A tryptophan sits in a loop near the end of the target chain, offering a broad aromatic surface for a binder to lean on. The target is a PilT protein domain protein from Pseudomonadota, possibly one domain of it, and the binder was an 86-residue minibinder. Every structure here was computed, and every verdict came from a prediction rather than a binding experiment.

Target sequence: MVISAVTYAELEYGVSAANDPEKERQHLVALVEDLPVAPFDRAAGCAYGPIRQATRDRRKNLDKLIAAHAVSLDVVLITNNLKDFARYPGLKTENWVESP

Starting binder: SLPGVFLAFRRKGRKKAILLDFKSPDADREAVAYIKMIRKFIREAEEEGDEKDAKEFRRMLRFIKKLAKRELPDTEDEELLELLNQ

That tryptophan is W96. The binder's helix 1 rested against it, strands 1 and 2 paired with target strands, and helix 2 lay across target L31. Each design was built on, and compared with, the best so far: the template. Below, mutated residues are the binder's, and the residues they touch are the target's.

The first design was L7Y/A17I. L7, in strand 1, touched M1, while A17, in strand 2, sat against V75 and made backbone hydrogen bonds with V76 and I78. It was predicted to bind much more weakly. Y7 added L35 and I17 reached A70 and L77, but strand 1 lost its backbone bond to target S4, suggesting that the extra bulk disturbed the pairing.

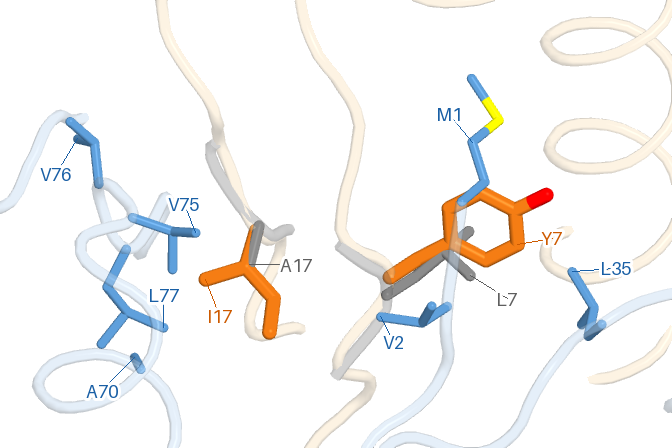
L7Y and A17I near target M1, L35, V75 and L77, with old side chains gray, new ones orange and target residues blue. These views use one predicted model apiece and draw its polar contacts as dashes; only those that persist from model to model count as bonds in the text.

Next came A8M/Y34W/E56I/L67T. A8 paired with V2, Y34 touched W96 and hydrogen-bonded to the I78 backbone, E56 grazed M1, and L67 touched L31. Predicted binding was far weaker. M8 spread onto S4, L73 and V75, but W34, with no hydroxyl, lost the I78 bond, and T67 let go of L31. Either loss may have contributed.

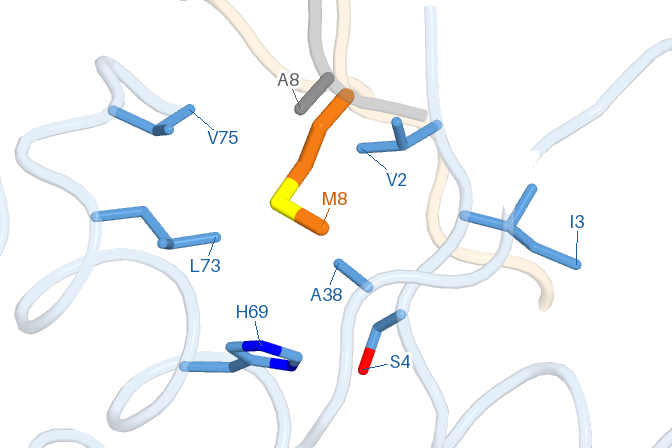
A8M beside target V2, S4, L73 and V75.

G4T/A17F changed a strand 1 glycine that brushed T7 and the alanine against V75. The model predicted much weaker binding. T4 hydrogen-bonded to D63 and F17 reached A70, L77 and L91, yet binder F6 lost L77 and its backbone bond to S4. A large residue at 17 probably competed with F6 for room.

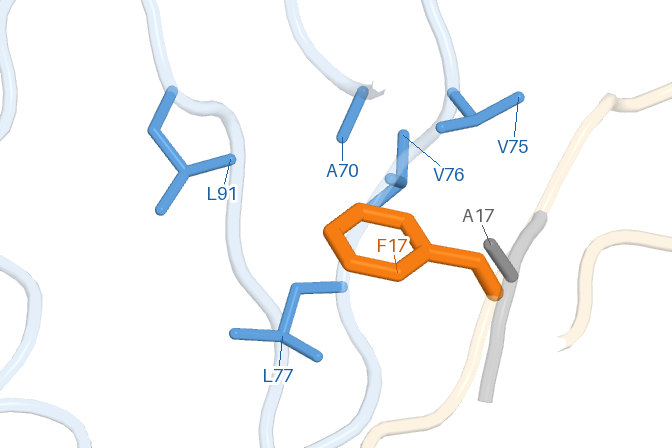
A17F among target A70, V75, L77 and L91.

In F9I/L19A, the original phenylalanine touched W96, and the strand 2 leucine nestled among I66, L77, T79 and F85. This pair was predicted to bind far more weakly. I9 touched M1 instead, and A19 hardly reached the target, likely leaving a hydrophobic pocket empty.

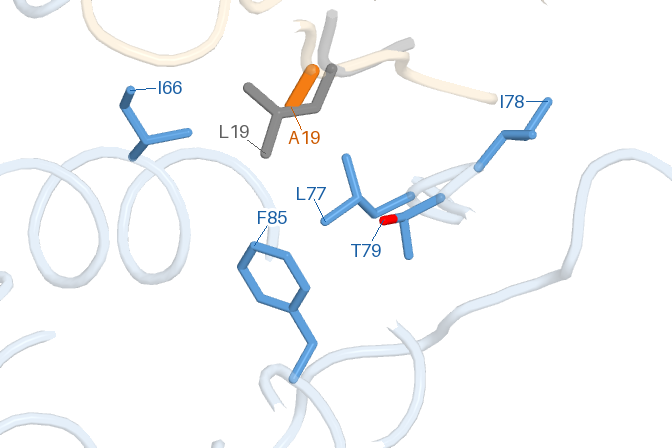
L19A with target I66, L77, T79 and F85.

F6Y/E56F altered the ring lying against S4, I66, A70, L73 and L77, along with the helix 2 glutamate near M1. Computed binding weakened sharply. F56 settled on M1, but Y6 lost L73 and the backbone bonds to S4 and T7. A hydroxyl may fit poorly in this largely nonpolar spot.

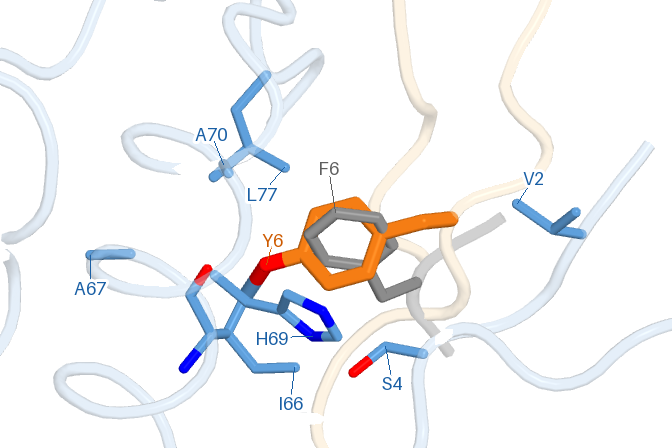
F6Y near target S4, I66, A70 and L77.

V5L/M37A swapped a strand 1 valine touching T7 and a helix 1 methionine touching W96. This design was predicted to bind more tightly and became the template. L5 only skimmed I3 and T7, A37 still met W96, and binder G4 gained a backbone hydrogen bond to T7. Other contacts with W96 were lost, so the contacts do not readily explain the gain.

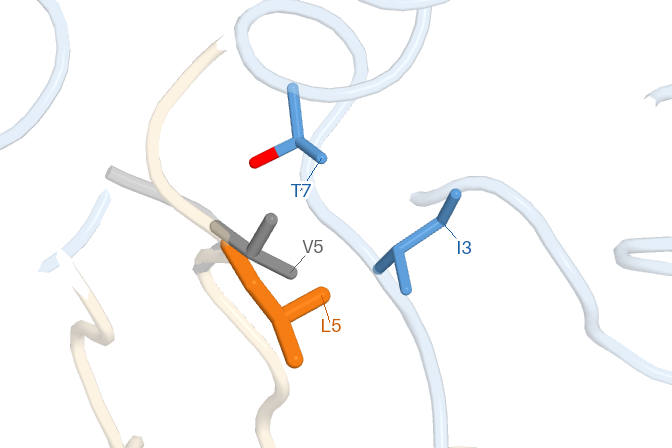
V5L beside target I3 and T7.

A17D/L19S/Y34K/F63E replaced residues resting on V75, the F85 pocket, W96 and, for F63 in helix 2, I3, L31 and L35. Predicted binding was much weaker, and the model could not place the binder with confidence. Putting charged or polar groups against so much nonpolar surface was the likely cause.

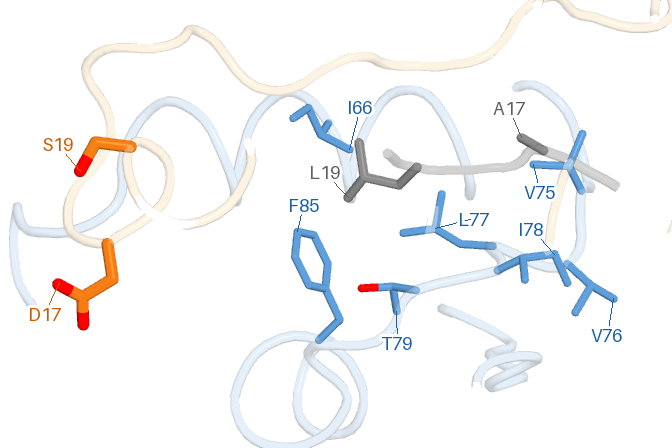
A17D and L19S, overlaid on the template's pose, near target V75, L77 and F85.

Then came K16L/I35L/L67M/E78P. K16, in strand 2, touched I78 and W96 and formed a salt bridge with E94. L67 by now only grazed L31, and binder I35 and E78 had no lasting contact. Tighter binding was predicted, and all four mutations joined the template. L16 lay on V76 and W96, M67 rested on L31, and binder R14 and K15 formed salt bridges with target E94 and D74. Nonpolar packing may have improved while a neighbour took over the charge pairing.

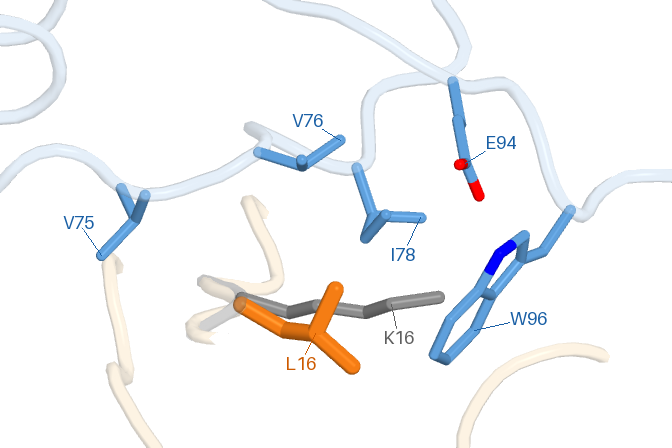
K16L with target V76, I78, E94 and W96.

G4F/D26T changed the glycine bonded to T7 and a loop aspartate at the fringe of N80. The result was predicted to bind more tightly, and both mutations were carried forward. F4 covered V6, T7, E10, L62 and I66, and T26 hydrogen-bonded to N80. The ring plausibly buried surface that glycine had left open, though the pair was not separated.

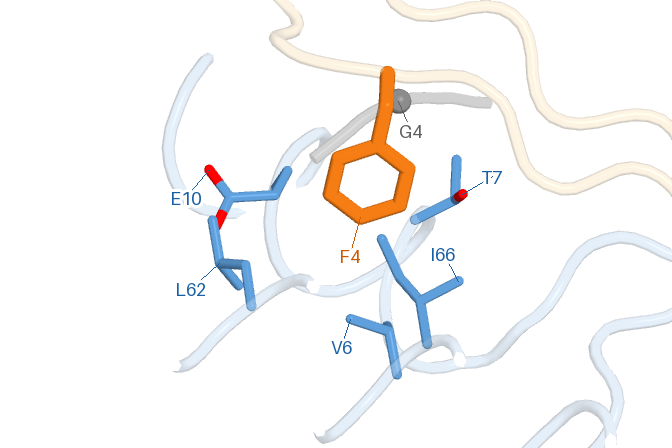
G4F against target V6, T7, E10, L62 and I66.

L5N/F6V/A8F/M60L involved L5 near I3 and T7, F6 against I66, H69, A70 and L73, A8 paired with V2, and M60 on M1. Binding was predicted to be far weaker. N5 stayed marginal and L60 kept M1. V6 in the binder lost H69, A70 and L73, while F8 picked up H69 and L73. A ring arriving from position 8 was apparently no substitute for one at 6.

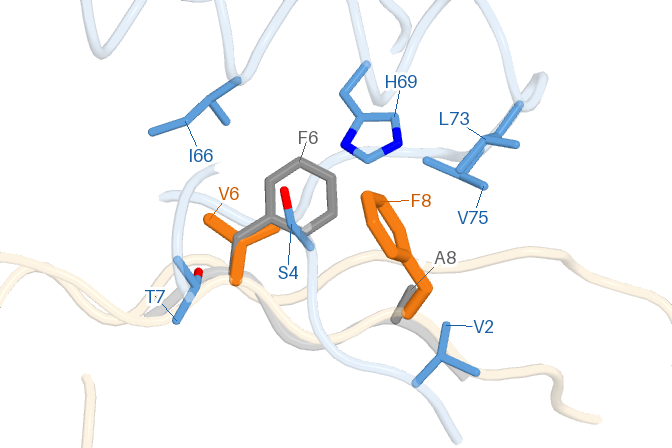
F6V and A8F near target S4, I66, H69 and L73.

F4I/F6H/L7F/L19M changed both rings on I66, the leucine touching M1 and I3, and the leucine in the F85 pocket. This too was expected to bind much more weakly. F7 kept its partners, but I4 lost V6 and E10, H6 lost H69, A70 and L73 despite a new hydrogen bond to S4, and M19 lost I66 and T79. Thinner packing around target I66 was the probable cost.

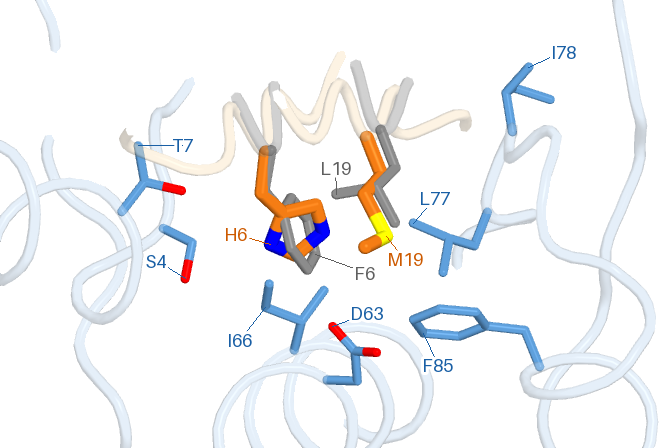
F6H and L19M with target S4, I66, L77 and F85.

F4G/L16M/T26D/D77N restored the starting residues at 4 and 26, where F4 covered V6 and L62 and T26 bonded to N80. It also changed L16, on V76 and W96, and the noncontacting loop residue D77. Predicted binding fell steeply. G4 made only a backbone bond to T7, D26 lost N80, M16 traded V76 for I78, and N77 touched nothing steadily. This fit the idea that F4, T26 or both mattered.

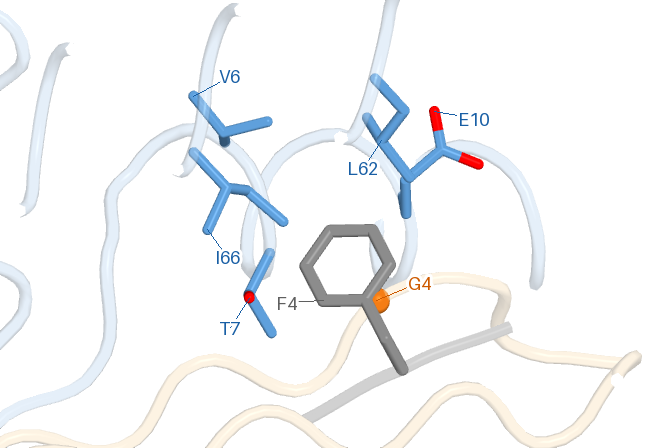
F4G beside target V6, T7, E10, L62 and I66.

L5D/L16Q replaced the leucine skimming I3 and T7 and the one on V76 and W96. The model predicted weaker binding. D5 remained peripheral, Q16 only brushed its neighbours, and binder R14 lost its salt bridge to E94. A polar amide probably suited the V76 and W96 surface less well than leucine.

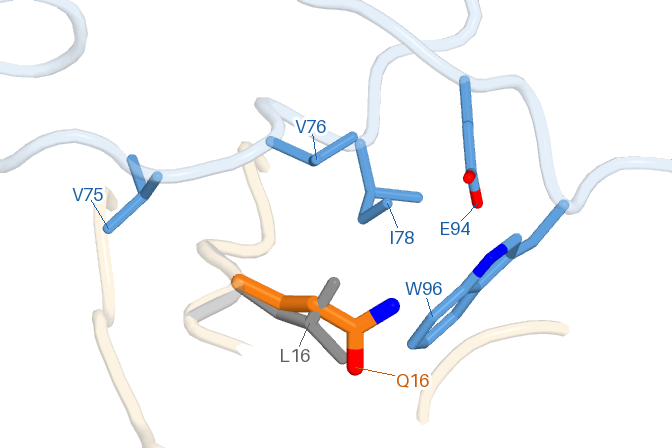
L16Q near target V76, I78, E94 and W96.

F4N/L5P/I18V/E56K changed the ring over V6 and L62, the leucine near T7, I18 on I78, and E56, now hydrogen-bonded to the M1 backbone. It was predicted to bind far more weakly. V18 added W96 and K56 still touched M1, but N4 and P5 scarcely met T7, and binder L2 lost T7, E10 and L11. Losing the ring and adding a proline, which lacks a backbone NH, may have loosened the start of strand 1.

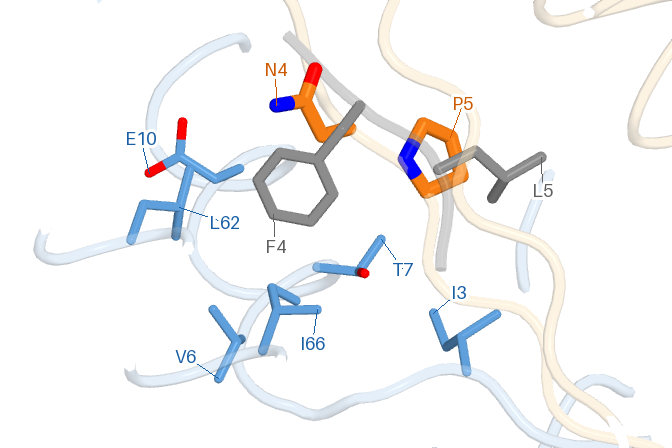
F4N and L5P with target I3, T7, L62 and I66.

In L5P/A8S/R14Q/E30N, the old residues sat near T7, paired with V2, formed the E94 salt bridge and touched N80, respectively. Much weaker binding was predicted. S8 kept its pairing and N30 hydrogen-bonded to N80, but Q14 lost the salt bridge. P5 remained marginal, and neighbouring F4 stopped packing against target V6 and T7, perhaps because proline distorted the strand.

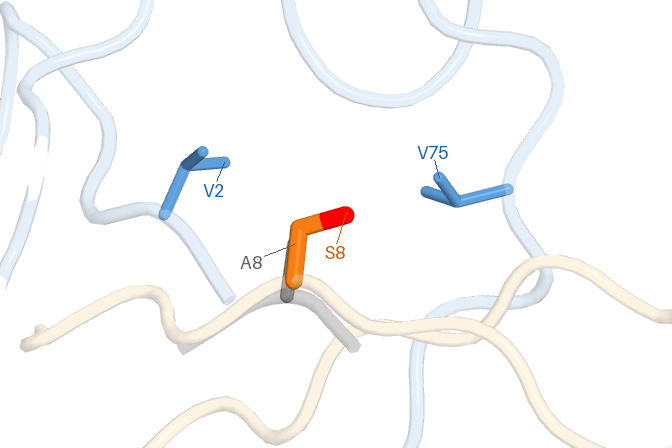
A8S beside target V2 and V75.

R14I/E30H changed the strand 2 arginine paired with E94 and the helix 1 glutamate on N80. The design was predicted to bind more weakly. H30 hydrogen-bonded to N80 and reached V97, but I14 made no stable contact and binder L16 slipped off W96. The new contacts seemingly did not repay those losses.

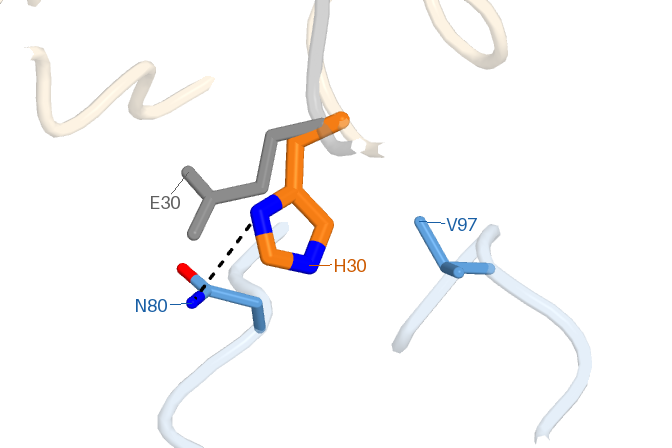
E30H near target N80 and V97.

The best design overall was the template completed by G4F/D26T, which also carried V5L/M37A and K16L/I35L/L67M/E78P. It had a confidently modelled interface and was predicted to bind much more tightly than the starting binder.

Final binder: SLPFLFLAFRRKGRKLAILLDFKSPTADREAVAYLKAIRKFIREAEEEGDEKDAKEFRRMLRFIKKMAKRELPDTEDPELLELLNQ

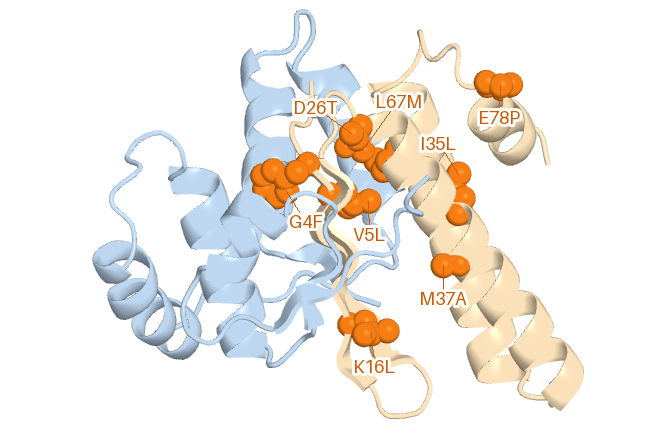
The whole final complex, with the target pale blue, the binder pale orange and side chains that differ from the start as orange spheres.

Mutations always came in groups, so preferences at single positions are inferences. The predictions favored two paired strands, with binder positions 6 and 8 bonded to target S4 and V2, and 15, 17 and 19 to V76 and I78. Around target I66 they favored phenylalanine at 4 and 6 and leucine at 19, with alanine kept at 8 and 17. Near target W96 they favored leucine at 16, tyrosine at 34 and alanine at 37, and on L31, nonpolar F63 and M67. Polar partners suited the rim: binder R14 for E94, K15 for D74 and T26 for N80.

The predictions disfavored bulk at 8 or 17, proline at 5, a smaller or more polar residue at 6 or 19, and charges against the hydrophobic patches. Extra side-chain contacts did not rescue designs whose strand pairing had slipped.